Minibinder design against a Bacteroidales thioesterase domain

The target is a thioesterase domain-containing protein from Bacteroidales, and the sequence used may be just one domain of it. The site combines an exposed strand edge with a nearby helix and neighboring strands and loops.

Target sequence: MEIKPETFKATLPVQIRFNDIDALGHINNNVYFSFFDLGKTNYFEVIKPASVSWIEGMIVLAHIDVDFFSPIYYKEKIVVDTKITKLGDKSGVFLQQIRSVKNDEVKCRCESVFVTYDADTQSSMRIPDVWRSVISKYEGVEL

Starting binder, 66 residues: HYRLRIVFELNPSLGLSKEQMKQLLKDVKEDFPDFDLDEELKKLDNPTIRYPGGNTDIIYTETERV

All structures and binding outcomes here came from computation, and none was measured.

The binder's first strand paired with the target strand running from Val60 to Phe68, next to the target's Asn29 and Phe33. Its first helix and adjoining loops lay against the target's Lys86 to Val93, Val113, Tyr117 and Ser124. Each variant was compared with the parent, the best design up to that point. Changed residues are always the binder's, and the residues they touch are the target's.

The first variant was I6N/V7F. Ile6 had packed against Phe33 and Ile64 and made a backbone hydrogen bond with Ile64, while Val7 made one with His63. The pair was expected to hurt binding. The binder shifted, and neither new residue kept a steady contact. Either a polar side chain on a hydrophobic patch or a bulky ring beside it could have upset the strand pairing.

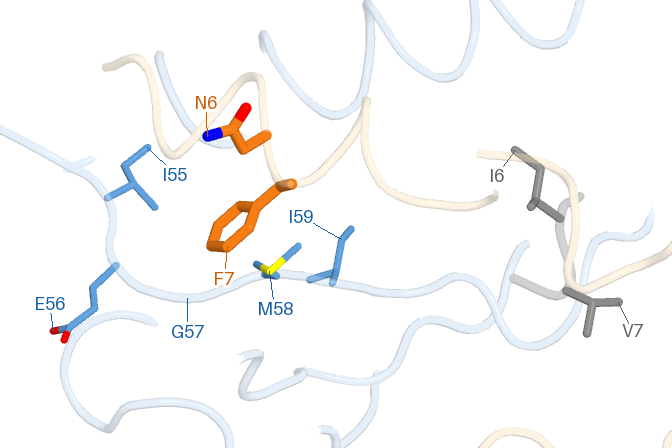
I6N/V7F near target Ile55 to Ile59, with the old binder laid onto the new pose, old side chains in gray, new ones in orange and target residues in blue. These views use one predicted model apiece and draw its polar contacts as dashes; some don't hold up in repeat predictions, and the text doesn't count them.

R3E/F8M replaced Arg3, which formed a salt bridge with Asp67, and Phe8, which rested on Val60 and Ala62. This variant ranked far lower. The binder moved, leaving Glu3 without a steady partner and Met8 only grazing Asp37. Repulsion from Asp67 and loss of the aromatic ring were both plausible causes.

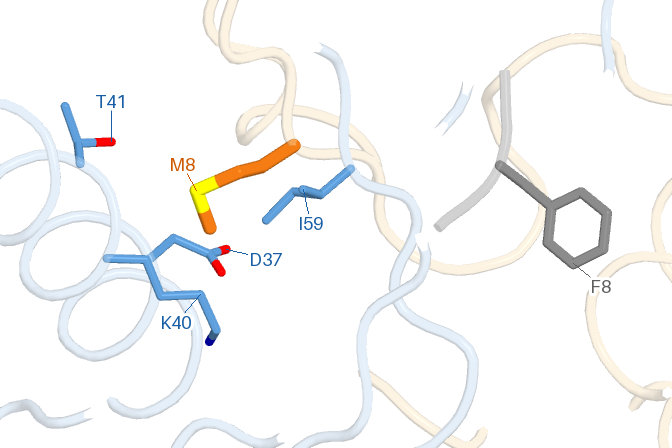
F8M with target Asp37, Lys40, Thr41 and Ile59, the old binder laid onto the new pose.

In L4Q/Q20N, the original Leu4 had packed on Phe33 and Phe68 and paired its backbone with Val66, and Gln20 had brushed Gln122. The changes were expected to enhance affinity, and this variant became the parent. Gln4 kept the Phe33 and Val66 contacts and added a hydrogen bond to Asn29, while Asn20 stayed marginal. Glutamine may suit this partly polar spot by packing with its stem and bonding with its tip, though it was not tested alone.

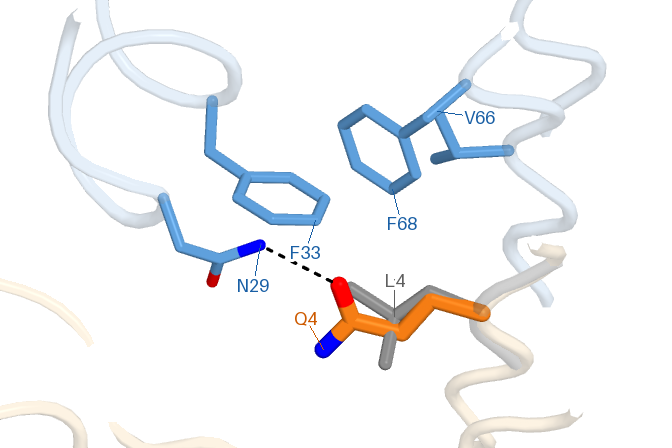
L4Q with target Asn29, Phe33, Val66 and Phe68.

Next came R5T/F8L, altering the Arg5 salt bridge to Asp65 and the Phe8 contact with Val60 and Ala62. It was expected to reduce affinity sharply. Thr5 hydrogen-bonded to Asp65, Leu8 moved over to Leu61 and Ile64, and the binder's Glu9 lost its backbone bond with Leu61. The smaller leucine may have been unable to hold this end of the strand in place.

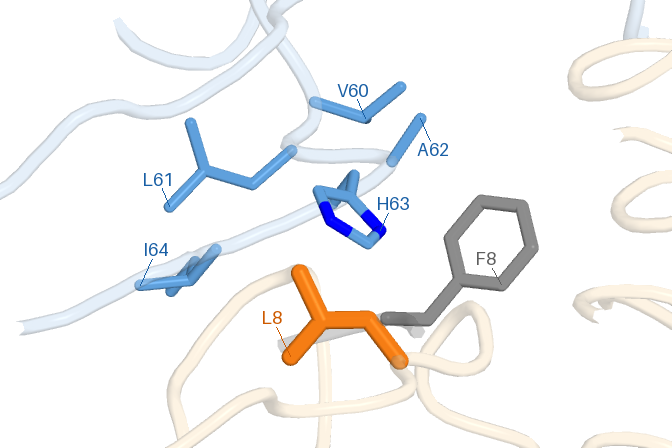
F8L with target Val60 to Ile64.

F8L/P52L combined the same replacement of Phe8 with a change at Pro52, a loop residue with no steady target contact. It ranked lower than the parent. Leu8 packed on Ala62 and bonded to its backbone but no longer packed on Val60, and Leu52 reached Phe33. The new loop contact may not have made up for the missing ring.

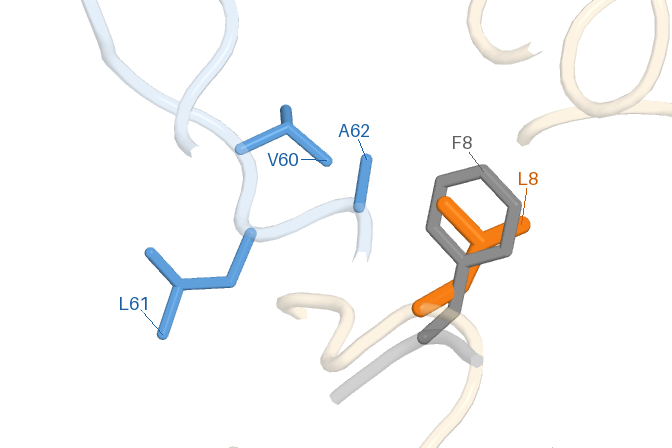
F8L with target Val60, Leu61 and Ala62.

D31N/E40R changed two acidic residues. Asp31 had accepted hydrogen bonds from the backbone of Asp89, Lys90 and Ser91 and from the Ser91 side chain, and Glu40 had bonded to His63. The variant ranked far lower, and no reliable bound structure emerged. A carboxylate suits a loop that presents several backbone NH groups, so neutralizing it may have been costly, although Arg40 could also have been responsible.

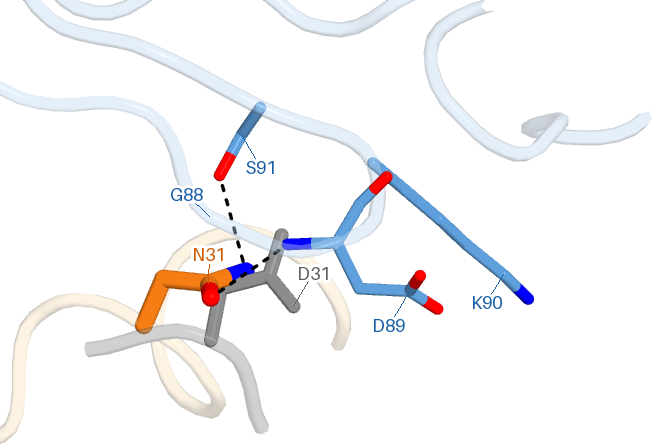
D31N with target Gly88, Asp89, Lys90 and Ser91.

Q4R/N20T replaced Gln4, with its contacts to Asn29, Phe33 and Val66, and Asn20, which lightly touched Gln122. These changes were expected to hurt. Arg4 still bonded to Asn29 and packed on Phe68, but lost the Phe33 packing and the backbone bond to Val66. Thr20 remained peripheral. The longer, charged side chain may have loosened the strand pairing.

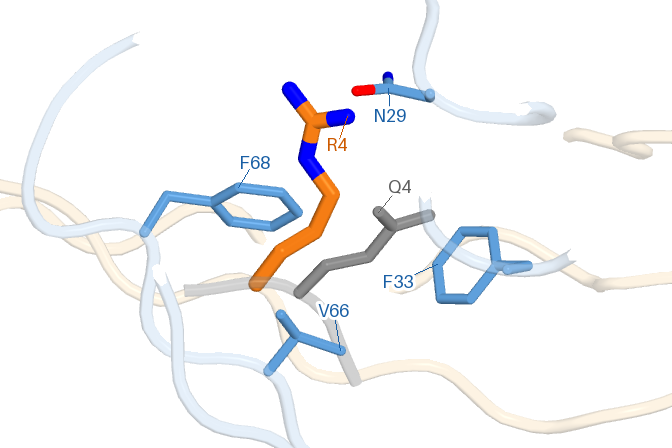
Q4R with target Asn29, Phe33, Val66 and Phe68.

R5T/N11P/S13K altered the salt bridge from Arg5 to Asp65 along with two loop residues that had no steady target contact. It ranked higher and was adopted as the parent. Thr5 hydrogen-bonded to Asp65, Pro11 and Lys13 stayed clear of the target, and the binder's Phe8 gained a backbone bond with Ala62. Threonine favors strands and proline stiffens loops, so a better prearranged backbone was one possible reason. The result also pointed toward F8L as the trouble in R5T/F8L.

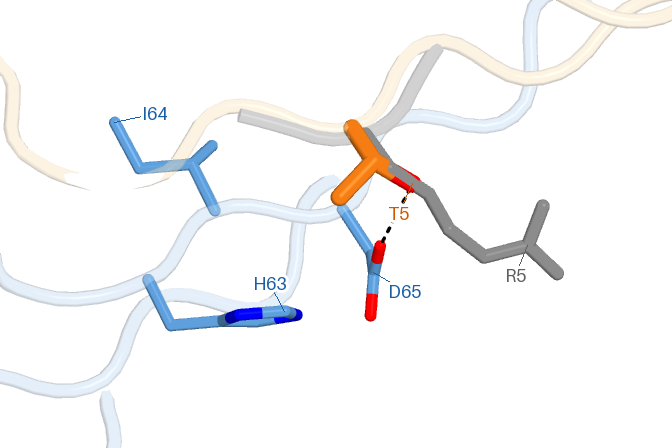
R5T with target His63, Ile64 and Asp65.

For E40D/G53D, the old contacts were a hydrogen bond from Glu40 to His63 and a faint touch of Gly53 on Asn30. The pair was expected to reduce affinity. Asp40 kept the bond and also packed on His63, Asp53 made no steady contact, and the binder's Phe8 lost its backbone bond with Ala62. Replacing a loop glycine may have strained the binder, but the contacts gave no clear cause.

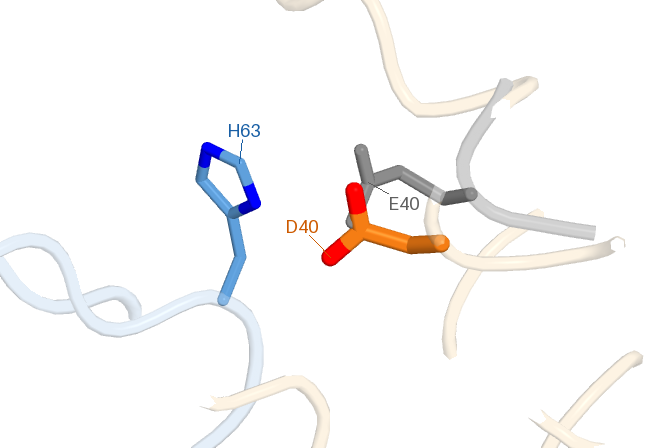
E40D with target His63.

I6R/L25E put charges in place of Ile6, which sat on Phe33 and Ile64, and Leu25, which just reached Ala62. A large drop in affinity was predicted. Arg6 bonded to Asn29 and Asn30 and kept its backbone pairing, but stopped packing on Ile64, and the binder's Gln4 lost its bond to Asn29. Glu25 had no steady contact. The new polar bonds were probably a poor trade for hydrophobic packing, and Glu25 may also have disturbed the binder's fold.

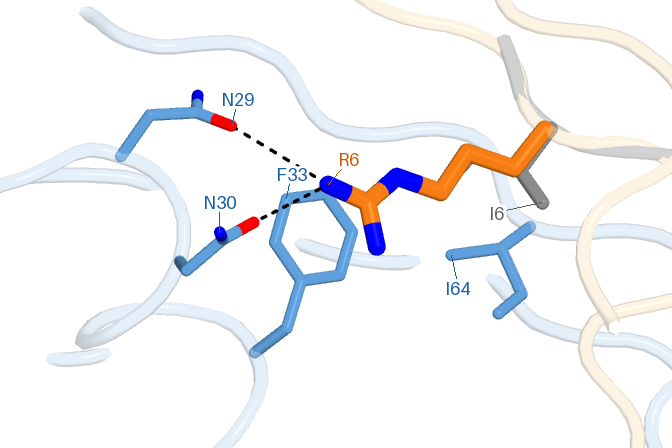
I6R with target Asn29, Asn30, Phe33 and Ile64.

F8G/R65E removed the Phe8 ring from Val60 and Ala62 and reversed the charge of Arg65, which had no steady target contact. The variant was expected to hurt badly. Gly8 retained only the backbone bond with Ala62, the binder's Glu9 lost its hold on Leu61 and Ile64, and Glu65 stayed away from the target. This again suggested that the ring supported the neighboring contacts.

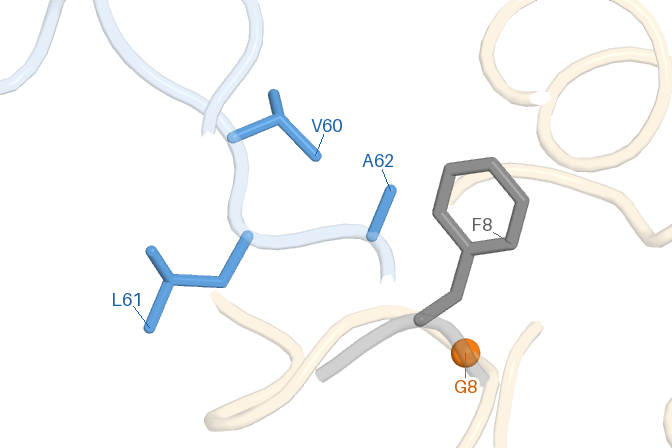
F8G with target Val60, Leu61 and Ala62.

I6F/V7F/L24A changed Ile6 on Phe33 and Ile64, Val7 at the fringe of Ala62 and His63, and Leu24 on Val60, Tyr117 and Ser124. It ranked well below the parent. Phe6 kept the old contacts and added Val66, but the binder's Gln4 lost Asn29 and Phe33. Phe7 had no steady contact, and Ala24 only skimmed Val115 and Ser124. Crowding along the strand and a gap under the helix could each have contributed.

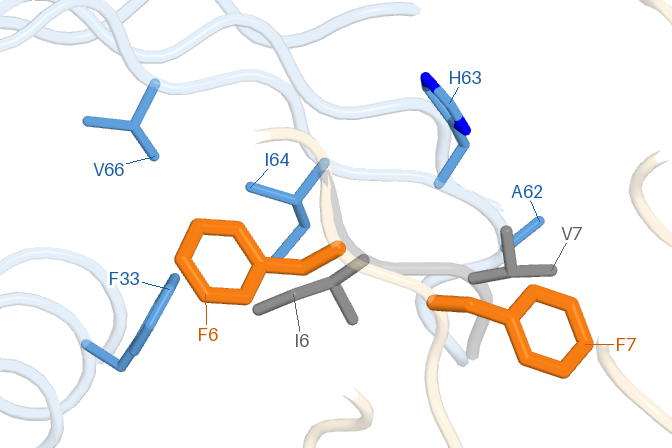
I6F/V7F with target Phe33, Ala62, His63, Ile64 and Val66.

E40A was a single change to the glutamate that hydrogen-bonded to His63. It was expected to help, and it was carried forward. Ala40 made only slight contact with His63, so the hydrogen bond was evidently dispensable. A small, neutral, helix-favoring residue may suit this position better than a charged one, which would also fit the arginine and aspartate variants.

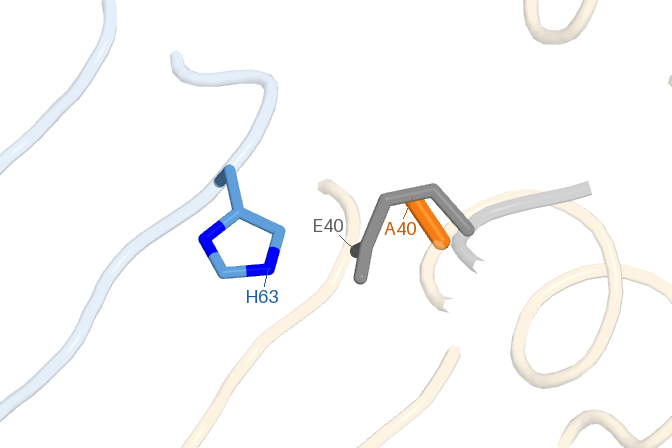
E40A with target His63.

P33D/D57V changed two binder loop residues, neither in steady contact with the target. The variant ranked higher and became the new parent. The new residues made no steady contacts either, but the binder's Asp34 gained a salt bridge with Lys86. Removing the adjacent proline may have let the loop present Asp34 better, though an effect of Val57 could not be excluded.

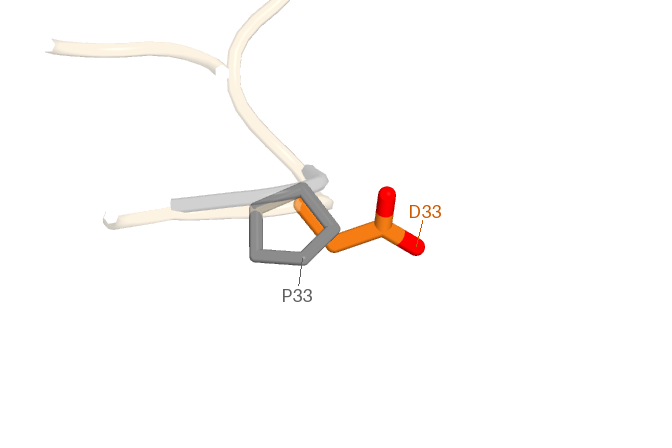
P33D, with no target residue close enough to be drawn.

F32D replaced a ring that lay across Lys86, Leu87, Gly88, Ser91, Gly92 and Val93. Predicted affinity was essentially unchanged, and the parent was kept. Asp32 packed on Lys86 and formed a salt bridge with it, while the binder's Asp34 lost its own. The closer charge pair may have offset the lost packing, suggesting that the ring mattered less than its broad footprint implied.

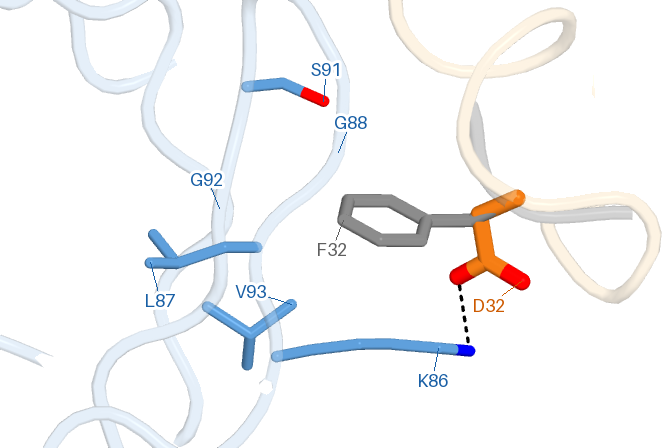
F32D with target Lys86 to Gly88 and Ser91 to Val93.

R3Q/E9K/F35L involved the Arg3 salt bridge to Asp67, the Glu9 contacts with Leu61 and Ile64, and the Phe35 packing on His63. It was expected to reduce affinity greatly. Gln3 hydrogen-bonded to Asp67, Lys9 kept the old contacts and added a salt bridge with Asp37, and Leu35 left His63 and barely reached Val113. The new charge pair apparently could not offset what was lost at positions 3 or 35.

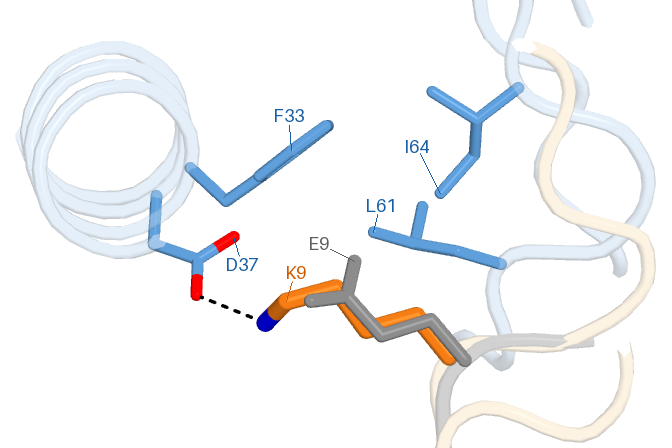
E9K with target Phe33, Asp37, Leu61 and Ile64.

Q4L/F32W restored leucine where Gln4 had bonded to Asn29, and enlarged Phe32 on the surface around Lys86 and Val93. This combination ranked far lower. Leu4 regained Phe68 but gave up Asn29. Trp32 bonded to Ser91 but no longer packed on Gly92 or Val93, and the binder's Asp34 lost its salt bridge. The missing Asn29 bond fitted the earlier gain with glutamine, and tryptophan may also have been too large to seat well.

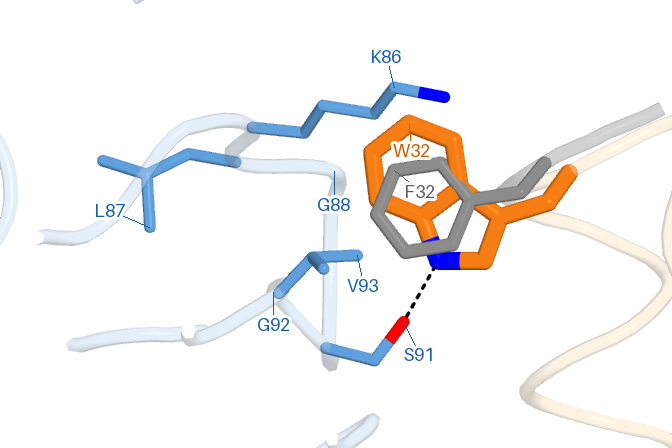
F32W with target Lys86 to Gly88 and Ser91 to Val93.

F35L was then tested alone, replacing the ring that packed on His63. It was expected to hurt severely. Leu35 again only grazed Val113, and the binder's Leu37 took up contact with His63. An aromatic ring probably fits against the histidine, or supports the binder's loop, in a way that leucine cannot. This change could by itself have accounted for the fall of R3Q/E9K/F35L.

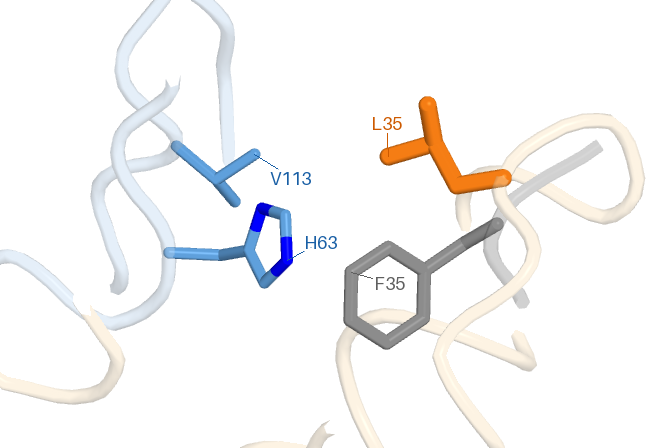
F35L with target His63 and Val113.

I6L/F8H/L16A changed Ile6 on Phe33 and Ile64, Phe8 on Val60 and Ala62, and Leu16 on Tyr117. The variant ranked much lower. Leu6 preserved the old contacts, His8 turned from Val60 toward Leu61 and bonded to its backbone, and Ala16 lost Tyr117. The binder's Glu9 also lost its backbone bond with Leu61. Reduced hydrophobic packing at positions 8 and 16 was a likely cause.

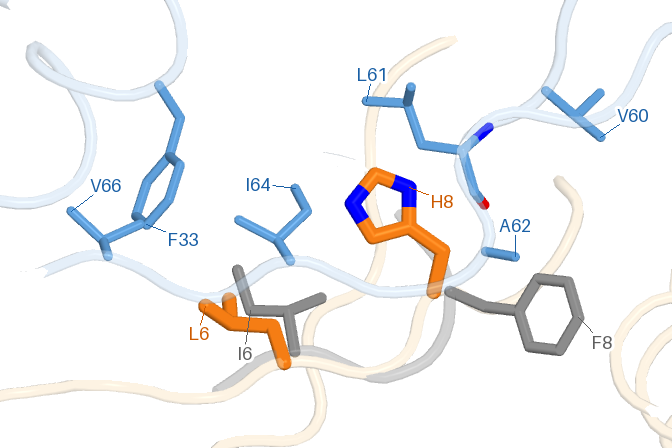
I6L/F8H with target Phe33, Val60, Leu61, Ala62, Ile64 and Val66.

The best design overall carried L4Q/R5T/N11P/S13K/Q20N/P33D/E40A/D57V. It ranked far higher than the starting binder, and its interface was predicted with confidence.

Final sequence: HYRQTIVFELPPKLGLSKENMKQLLKDVKEDFDDFDLDEALKKLDNPTIRYPGGNTVIIYTETERV

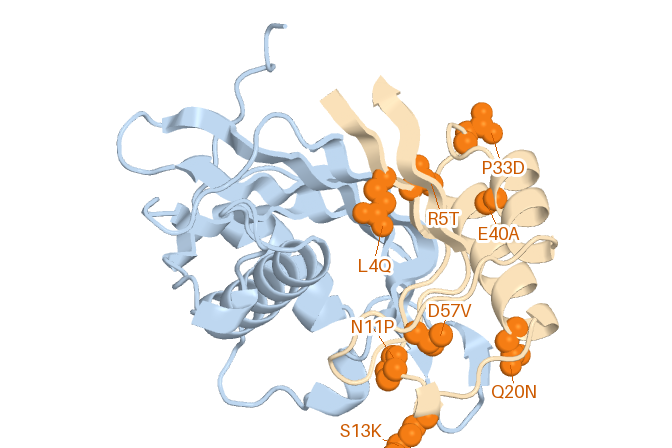
The final complex, with the target in pale blue, the binder in pale orange and side chains that differ from the start as orange spheres.

For this target, the predictions favored a binder strand paired along the target's Leu61 to Phe68. Along it they favored arginine at binder position 3 facing Asp67, glutamine at 4 reaching Asn29, and threonine at 5 beside Asp65. Isoleucine at 6 covered Phe33 and Ile64, and phenylalanine at 8 covered Val60 and Ala62. Every variant that replaced Ile6 or Phe8 ranked lower, although each carried other changes.

Beyond the strand, the clearest predicted preferences were phenylalanine at binder position 35, against His63, and alanine over glutamate at 40. The top design also kept aspartate at 31 for the target's Asp89 to Ser91 loop, leucines at 16 and 24 against Tyr117, and an aspartate at 34 paired with Lys86. Position 32 accepted phenylalanine or aspartate. The predictions argued against leucine at 35 and, less directly, against polar residues at 6, bulky rings at 7, tryptophan at 32, and trading hydrophobic packing for extra polar contacts.